# An antibody Fv against the copper chaperone CopZ

The target was the copper chaperone CopZ from Cytophagales, or possibly one domain of it. Its site spanned helix, strand and loop, and mixed charged side chains with nonpolar ones.

Target sequence: MNTILTDILIFKTNILEADIPAIAVVLNAESRITRWSVDCGDIDCVLRIEAQQIATTDVIRLVRKAGFHCEELPD

Starting antibody: VH: QVQLVQSGAEVKKPGASVKVSCKAFGYTFTEDWVHWVRQAPGQGLEWVGWIRPDNGLTRYAQKFQGRVTMTRDTSISTAYMELSRLRSDDTAVYYCARVAEEYYDAMDSWGQGTMVTVSS VL: DIQMTQSPSSVSASVGDRVTIACQASQYVSDFLNWYQQRPGKAPQLLIYKASSLYSGVPSRFSGSGSGTDFTLTINSLQPEDFATYYCQQGRSQLWTFGGGTKLEIK

This is the structural model for those sequences.
Amino acid sequence: MNTILTDILIFKTNILEADIPAIAVVLNAESRITRWSVDCGDIDCVLRIEAQQIATTDVIRLVRKAGFHCEELPD
Amino acid sequence: QVQLVQSGAEVKKPGASVKVSCKAFGYTFTEDWVHWVRQAPGQGLEWVGWIRPDNGLTRYAQKFQGRVTMTRDTSISTAYMELSRLRSDDTAVYYCARVAEEYYDAMDSWGQGTMVTVSS
Amino acid sequence: DIQMTQSPSSVSASVGDRVTIACQASQYVSDFLNWYQQRPGKAPQLLIYKASSLYSGVPSRFSGSGSGTDFTLTINSLQPEDFATYYCQQGRSQLWTFGGGTKLEIK
């Protein structure tokens, strides 16, 4: 049994609740992402990504292609 | 050096359409948003919408929905804004602007503007 | 839509003065707030991004402050080239909006 460690990646965004369907299309199509959530009540609209073998720069590019701002949050 | 060069001034009659071009230089055109902003004479700035050049995704301000179409041609690094069913209150300078990742959501580079005059 | 209200709409000042321009958002915008300078007959130019960061080449007499809904642009020791119109702009929503502008005139 091989278990690949899941990375947790955290981002500040401008994704609002009304935008969830649009970002879901993009994020659900990325096979390296196993789970994601957006805290629309957070002051930073925090996007939490559970993923395997994906760089933060790849996630930023993916979210920006969907039309949203995305920047890495430290820790 | 980043530069956005727009097409020349246009004079149109009410009911016509106008298509303004914005050619990008000095950066990878497909990586950054292009926004369109207009300014009527003596008035403030009004956001019209944006386009993602890589995939053509757009967003328009509600007042322009149904009358504006933004497109691009990535082979010549050019964005376009077309506004239809023109009326006199569409008379304005139309700007294109870039939003680069390093400036988050700010319009860091602007075209010189294109005057569109709508008169009978 | 998030409305941006600038005050004052115009201000008269002298070279060397300190000027403060306010911008208020109708909803929380975090630090997604930018400032632009527009000289007569010219395109706008980015001045301040992310509420308080100076754009490249902008003199240090310009500063931005605020977070959330209330923001301020400050110009210390006004110079002749600073007489222009200033706009704030929010990018928190996917529907970008500008403030109504503040015209800074020579007294």

Antibody residues carry the prefix H: for the heavy chain or L: for the light and are numbered sequentially along each chain; residues without a prefix belong to CopZ. All structures and effects on binding were computed, and none has been tested by experiment. Each variant was compared with the parent sequence, the best design up to that point, and its swaps were kept only if it ranked higher.

## Around Gly67, Phe68 and His69

The first variant combined H:tryptophan 33 to glutamate, H:aspartate 105 to tyrosine and L:serine 30 to aspartate. H:Trp33 had rested against Arg64, Gly67 and Phe68, while H:Asp105 only grazed His69, and L:Ser30 grazed Lys12, Ile43 and Asp44. The variant ranked lower. It could not be placed reliably on CopZ, and no single swap could be blamed.

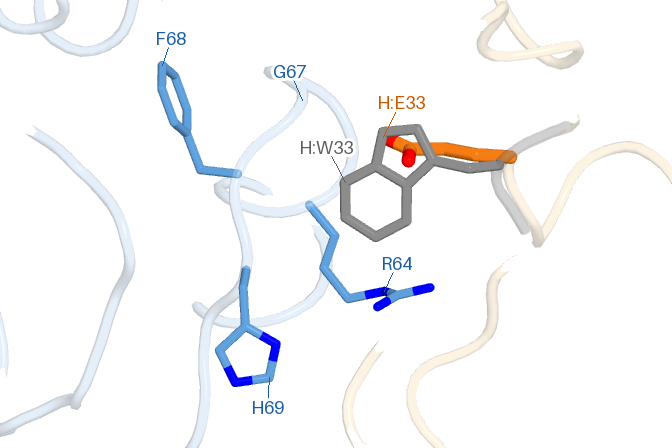
H:tryptophan 33 to glutamate, laid onto the parent's pose, with the old side chain gray, the new one orange, and target residues Arg64, Gly67, Phe68 and His69 blue. These views use one predicted model apiece and draw its polar contacts as dashes; the description keeps to bonds found in a majority of the models.

L:glutamine 94 to tyrosine replaced a residue that hydrogen-bonded to the Gly67 backbone and lay against Phe68. Predicted affinity decreased. No dependable pose emerged, but a rigid ring may have fitted poorly where the slender amide had been.

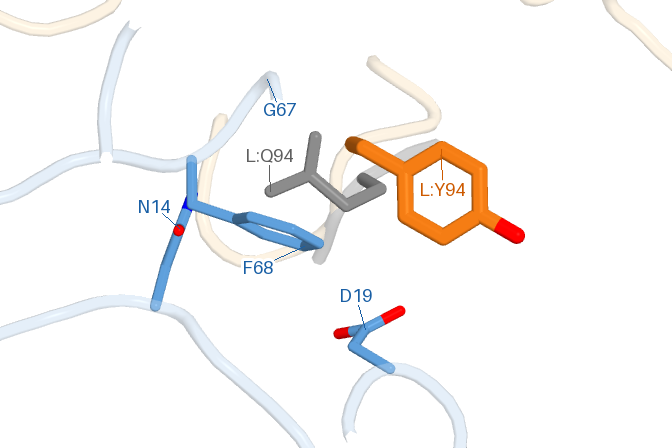
L:glutamine 94 to tyrosine, with Asn14, Asp19, Gly67 and Phe68.

Next came H:tyrosine 104 to arginine, L:lysine 50 to tyrosine and L:arginine 92 to serine. H:Tyr104 had leaned on His69 and Glu71, L:Lys50 formed a salt bridge with Glu71 near the like-charged Lys12, and L:Arg92 brushed the loops around Asn14 and Ile43. This was a poorer predicted binder, with an uncertain pose. Replacing two partners of Glu71 at once may have contributed.

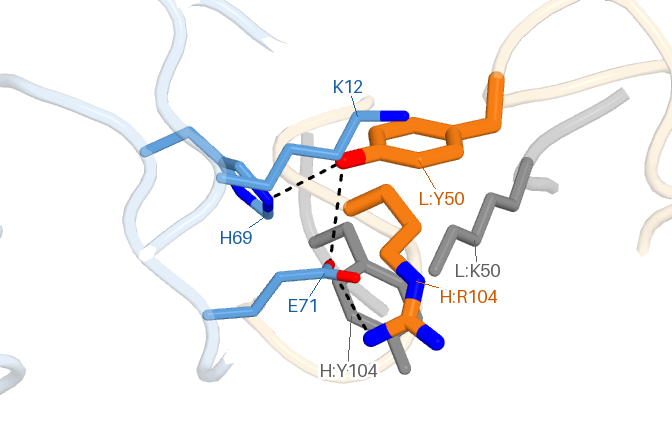
H:tyrosine 104 to arginine and L:lysine 50 to tyrosine, with Lys12, His69 and Glu71.

H:tryptophan 33 to glutamate was then tried alone, removing the ring that met Arg64, Gly67 and Phe68. It ranked lower and gave no trustworthy complex. A negative charge near Arg64 was apparently no substitute for a broad aromatic surface.

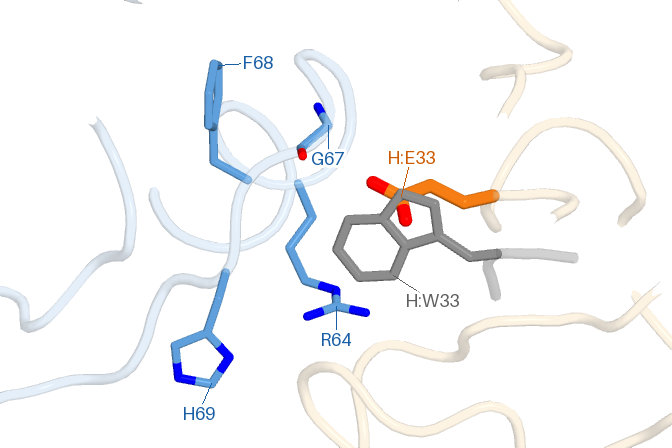
H:tryptophan 33 to glutamate, with Arg64, Gly67, Phe68 and His69.

## The Arg64 helix and the light-chain loops

One variant joined H:aspartate 54 to glycine, L:serine 93 to threonine and L:glutamine 94 to arginine. H:Asp54 had touched Lys65, L:Ser93 skimmed Asn14 and Leu16, and L:Gln94 met Gly67 and Phe68. Predicted affinity decreased. Without a reliable pose, the contacts offered no explanation.

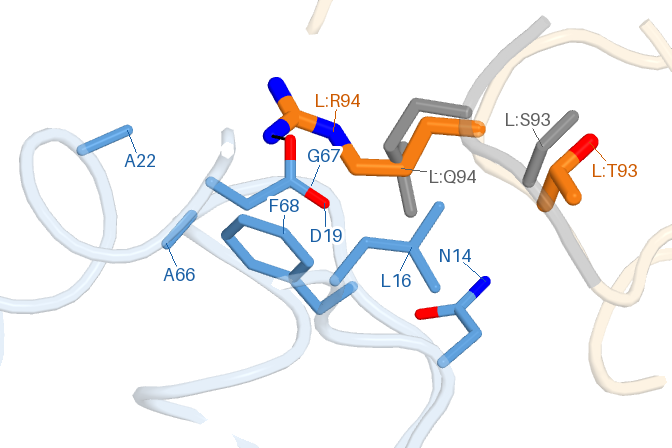
L:glutamine 94 to arginine and L:serine 93 to threonine, with target residues including Asn14, Leu16, Asp19 and Phe68.

H:glutamate 101 to tryptophan altered a side chain that lay along Arg64. The result was a poorer predicted binder whose placement was unresolved. Either the added bulk or the loss of an acid beside the arginine could have been responsible.

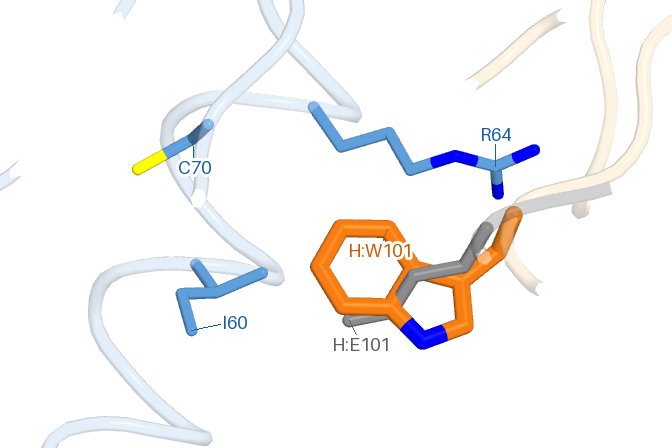
H:glutamate 101 to tryptophan, with Ile60, Arg64 and Cys70.

L:phenylalanine 32 to valine was paired with L:glutamine 94 to histidine. The phenyl ring had covered Lys12, Thr13, Asn14 and His69, and the glutamine had met Gly67 and Phe68. Predicted affinity was essentially unchanged, so the parent sequence stayed. L:Val32 scarcely reached His69, but L:His94 contacted Leu16 and Phe68 and hydrogen-bonded to Asp19. These contacts, with new heavy-chain bonds to Lys65 and His69, may have offset the lost packing.

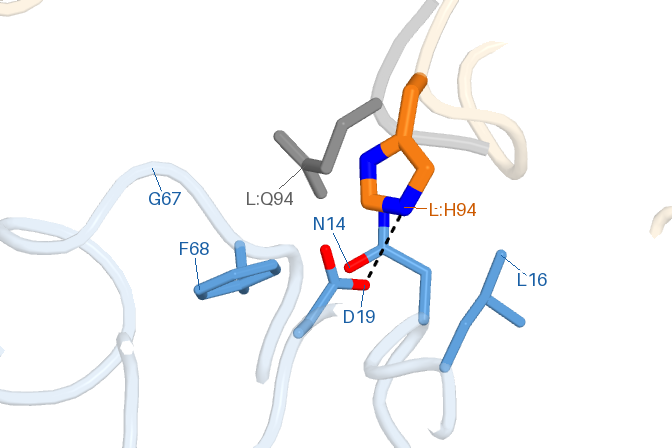
L:glutamine 94 to histidine, with Asn14, Leu16, Asp19, Gly67 and Phe68.

H:glutamate 101 to isoleucine returned to the position alongside Arg64. The variant ranked lower and had no well-defined pose. With two differently sized hydrophobic residues faring alike, the missing negative charge seemed a likelier cause than bulk alone.

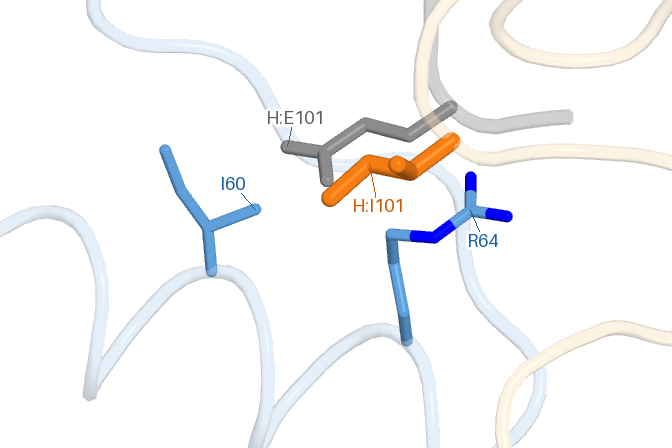
H:glutamate 101 to isoleucine, with Ile60 and Arg64.

## Facing Lys12, Arg64 and Lys65

H:aspartate 32 to glycine and L:aspartate 31 to leucine changed the salt-bridge partners of Arg64 and Lys12, respectively. Predicted affinity decreased. The complex could not be modeled with confidence, though the result suggested that at least one of these ion pairs mattered.

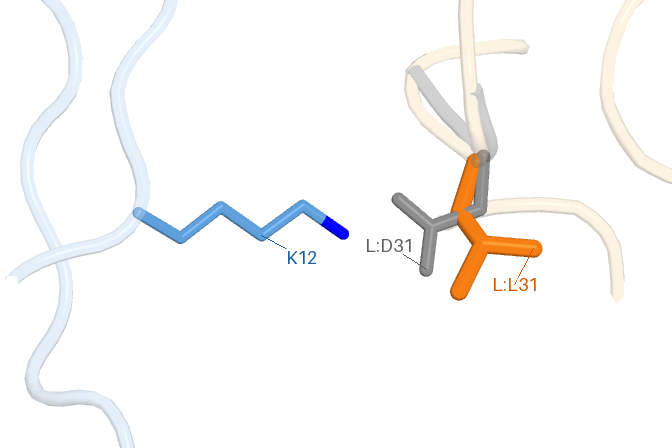
L:aspartate 31 to leucine, laid onto the parent's pose, with Lys12.

Another variant carried H:aspartate 54 to leucine, L:serine 30 to aspartate and L:aspartate 31 to isoleucine. H:Asp54 had lain against Lys65, L:Ser30 at the fringe of Lys12, Ile43 and Asp44, and L:Asp31 in an ion pair with Lys12. It ranked lower, with no convincing pose. Removing two acids beside lysines was a plausible cost, although the swaps were not separated.

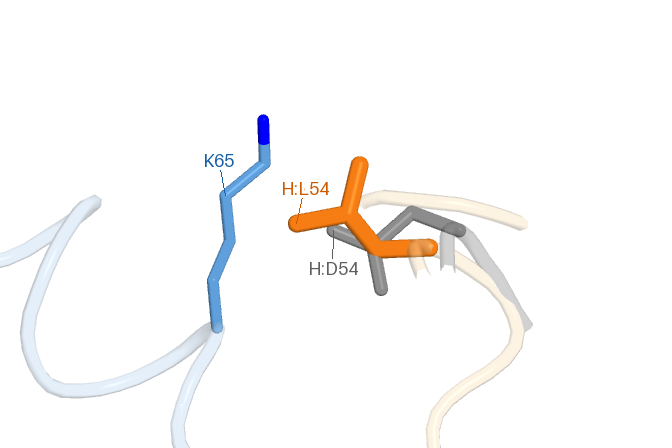
H:aspartate 54 to leucine, laid onto the parent's pose, with Lys65.

H:arginine 52 to leucine replaced a positive side chain that sat close to Arg64. Predicted affinity increased, and the variant became the parent sequence. H:Leu52 settled against Lys65, salt bridges formed from H:Asp54 to Lys65 and from H:Asp105 to Arg64, and H:Tyr104 hydrogen-bonded to Lys12. The swap probably relieved repulsion from the basic helix while giving the lysine's hydrocarbon stem a nonpolar neighbor.

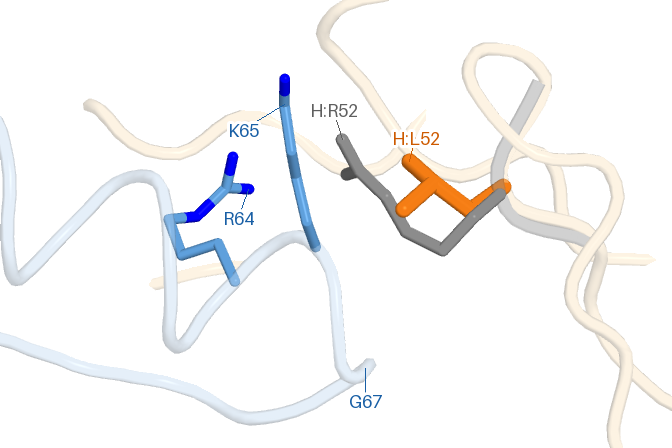
H:arginine 52 to leucine, with Arg64, Lys65 and Gly67.

## From the helix end to Glu71

H:tryptophan 33 to tyrosine came with H:tryptophan 50 to glutamine. Both rings had touched Gly67, and H:Trp33 also lay against Phe68 and Arg64, hydrogen-bonding to the arginine's backbone. The variant ranked higher, and both swaps were carried forward. H:Tyr33 hydrogen-bonded to the backbones of Arg64 and Gly67, whereas H:Gln50 made no lasting contact. Elsewhere, the H:Val99 backbone bonded to Arg64 and L:Ser30 to Lys12, while H:Asp105 lost its bonds to Arg64 and His69. Tyrosine's combination of ring and hydroxyl may have suited the exposed backbone, but neither swap was tested alone.

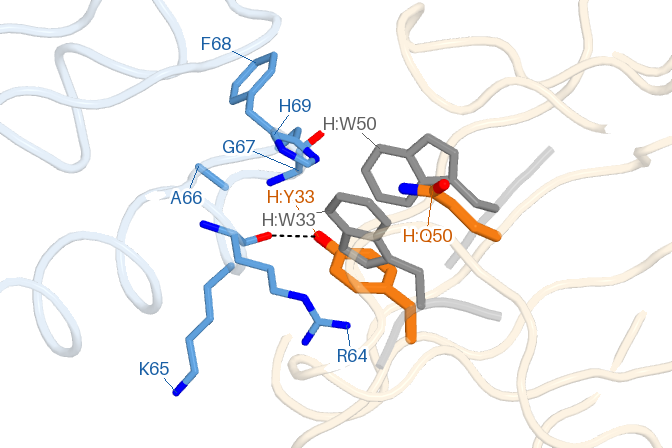
H:tryptophan 33 to tyrosine and H:tryptophan 50 to glutamine, with the stretch from Arg64 to His69.

H:tyrosine 104 to lysine and L:serine 93 to asparagine followed. The tyrosine had rested on His69 and Glu71, and the serine had just reached Asn14. This was a poorer predicted binder. Both new residues made only glancing contacts, although H:Asp105 regained its bonds. As with the earlier arginine at H:104, a flexible cation may have been a poor replacement for the ring, but both came with other swaps.

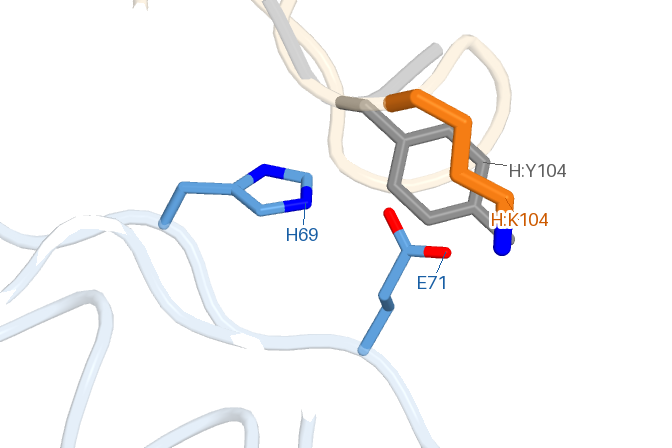
H:tyrosine 104 to lysine, with His69 and Glu71.

## Around Asn14, Asp19 and Asp44

L:glutamine 94 to methionine changed a residue that, in this parent sequence, hydrogen-bonded to Asp19 and the Asn14 backbone and touched Phe68. Predicted affinity decreased. L:Met94 lay against Gly67 and Phe68 but made neither bond. Because the two side chains are similar in size, the comparison pointed to the value of the polar tip.

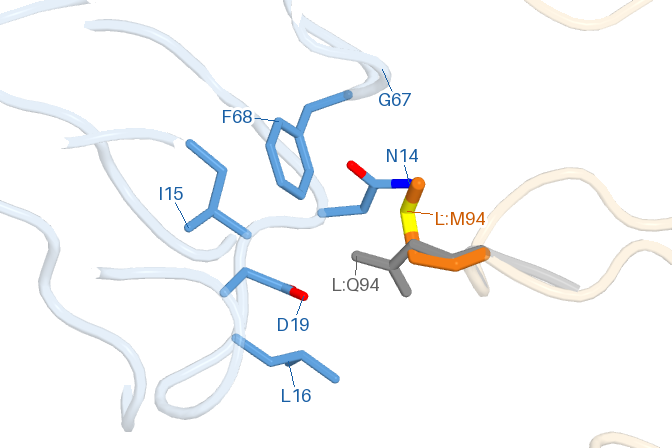
L:glutamine 94 to methionine, with Asn14, Ile15, Leu16, Asp19, Gly67 and Phe68.

L:serine 30 to glutamine and L:glutamine 94 to serine altered, respectively, a hydrogen-bond partner of Lys12 and one of Asn14 and Asp19. The variant ranked far lower. L:Gln30 bonded to Asp44 and the Ile43 backbone, but L:Ser94 held no stable contact, and the heavy chain lost some contact with Arg64. Serine was probably too short to span the gap at L:94, though either swap could have contributed.

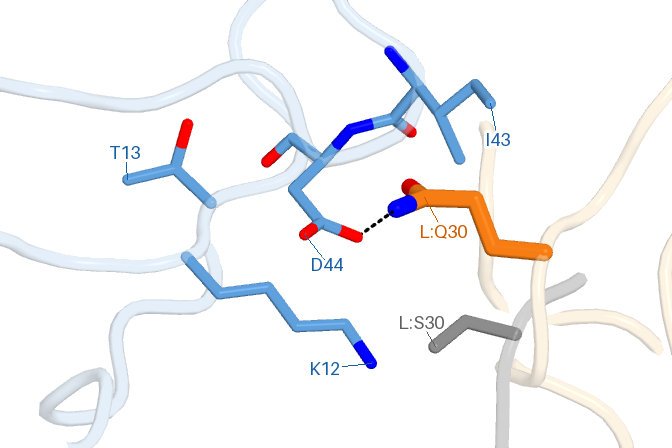
L:serine 30 to glutamine, with Lys12, Thr13, Ile43 and Asp44.

## The strands bearing Lys12 and His69

H:glutamine 50 to tryptophan, H:alanine 100 to glycine and L:phenylalanine 32 to aspartate were made together. H:Gln50 had lacked a steady partner, H:Ala100 grazed Arg64, and L:Phe32 lay against Lys12 and His69. The variant was a better predicted binder and became the parent sequence.

The restored H:Trp50 met Gly67 again, H:Gly100 still only grazed Arg64, and L:Asp32 formed a salt bridge with Lys12 despite the nearby acid Glu71. H:Asp105 bonded to Arg64 and His69 once more, while H:Asp32 lost its bridge to Arg64 and H:Tyr33 traded its Gly67 hydrogen bond for packing. The new ion pairs and the cover over Gly67 could both have helped; no one swap could be credited.

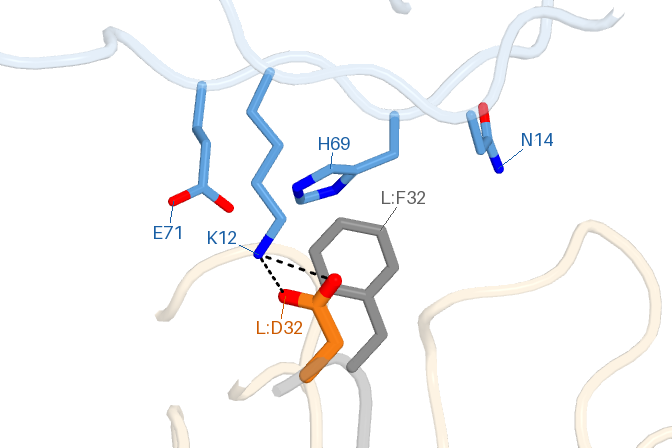
L:phenylalanine 32 to aspartate, with Lys12, Asn14, His69 and Glu71.

H:aspartate 105 to tyrosine was combined with L:serine 30 to aspartate. The aspartate had linked Arg64 and His69, and the serine had hydrogen-bonded to Lys12. Predicted affinity decreased sharply, and no reliable pose remained. Losing the link may have been costly, as may placing a third consecutive acid beside L:Asp31 and L:Asp32, near the target's Asp44 and Glu71.

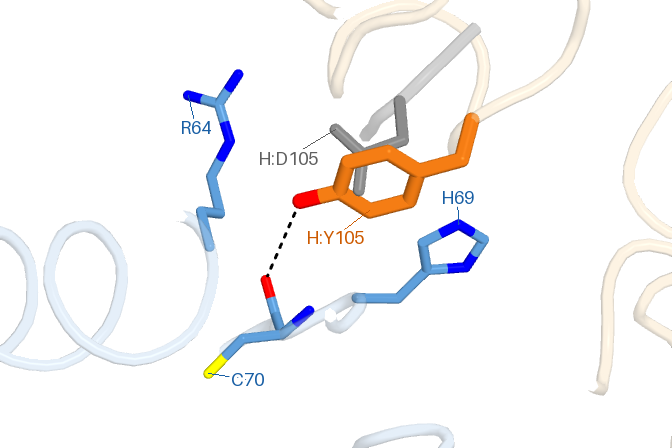
H:aspartate 105 to tyrosine, with Arg64, His69 and Cys70.

L:serine 30 to glutamine was tried alone, at the position hydrogen-bonded to Lys12. It ranked lower. L:Gln30 kept that bond and added others to Asp44 and the Ile43 backbone, so the contacts did not explain the result. The steeper fall when this swap accompanied L:Ser94 suggested a separate cost at L:94, although the parent sequences differed.

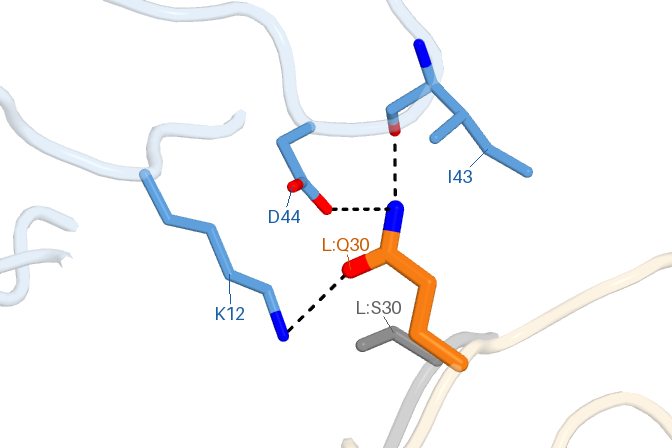
L:serine 30 to glutamine, with Lys12, Ile43 and Asp44.

## The whole interface

The best design was the variant that introduced H:Gly100 and L:Asp32 and restored H:Trp50, having inherited H:Leu52 and H:Tyr33. It ranked far higher than the starting antibody, and its interface was predicted with confidence.

Final antibody: VH: QVQLVQSGAEVKKPGASVKVSCKAFGYTFTEDYVHWVRQAPGQGLEWVGWILPDNGLTRYAQKFQGRVTMTRDTSISTAYMELSRLRSDDTAVYYCARVGEEYYDAMDSWGQGTMVTVSS VL: DIQMTQSPSSVSASVGDRVTIACQASQYVSDDLNWYQQRPGKAPQLLIYKASSLYSGVPSRFSGSGSGTDFTLTINSLQPEDFATYYCQQGRSQLWTFGGGTKLEIK

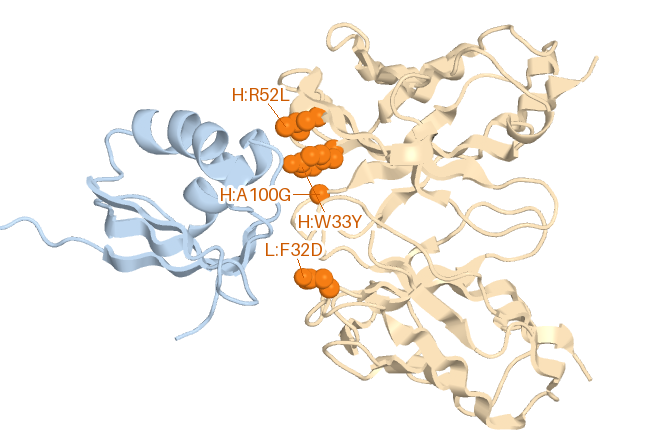
The final complex, with CopZ pale blue, the antibody pale orange, and side chains that differ from the start as orange spheres.

At the basic helix, the predictions favored acidic and nonpolar partners: H:Glu101 and H:Asp105 for Arg64, and H:Asp54 and H:Leu52 for Lys65. Single swaps supported leucine over arginine at H:52, and glutamate over tryptophan or isoleucine at H:101. Beyond the helix, the favored design set aromatic rings at H:33 and H:50 against Gly67, and another at H:104 against Glu71.

On the light chain, the predictions favored a polar side chain at L:94 long enough to reach Asp19, namely glutamine, with histidine tolerated in one combination. Lys12 was best served by a small serine at L:30 and aspartates at L:31 and L:32, although the evidence for those acids came from combined swaps.

The predictions argued against arginine at H:52, glutamate at H:33, and tyrosine or methionine at L:94. They also disfavored glutamine at L:30, where additional modeled contacts did not yield a better predicted binder.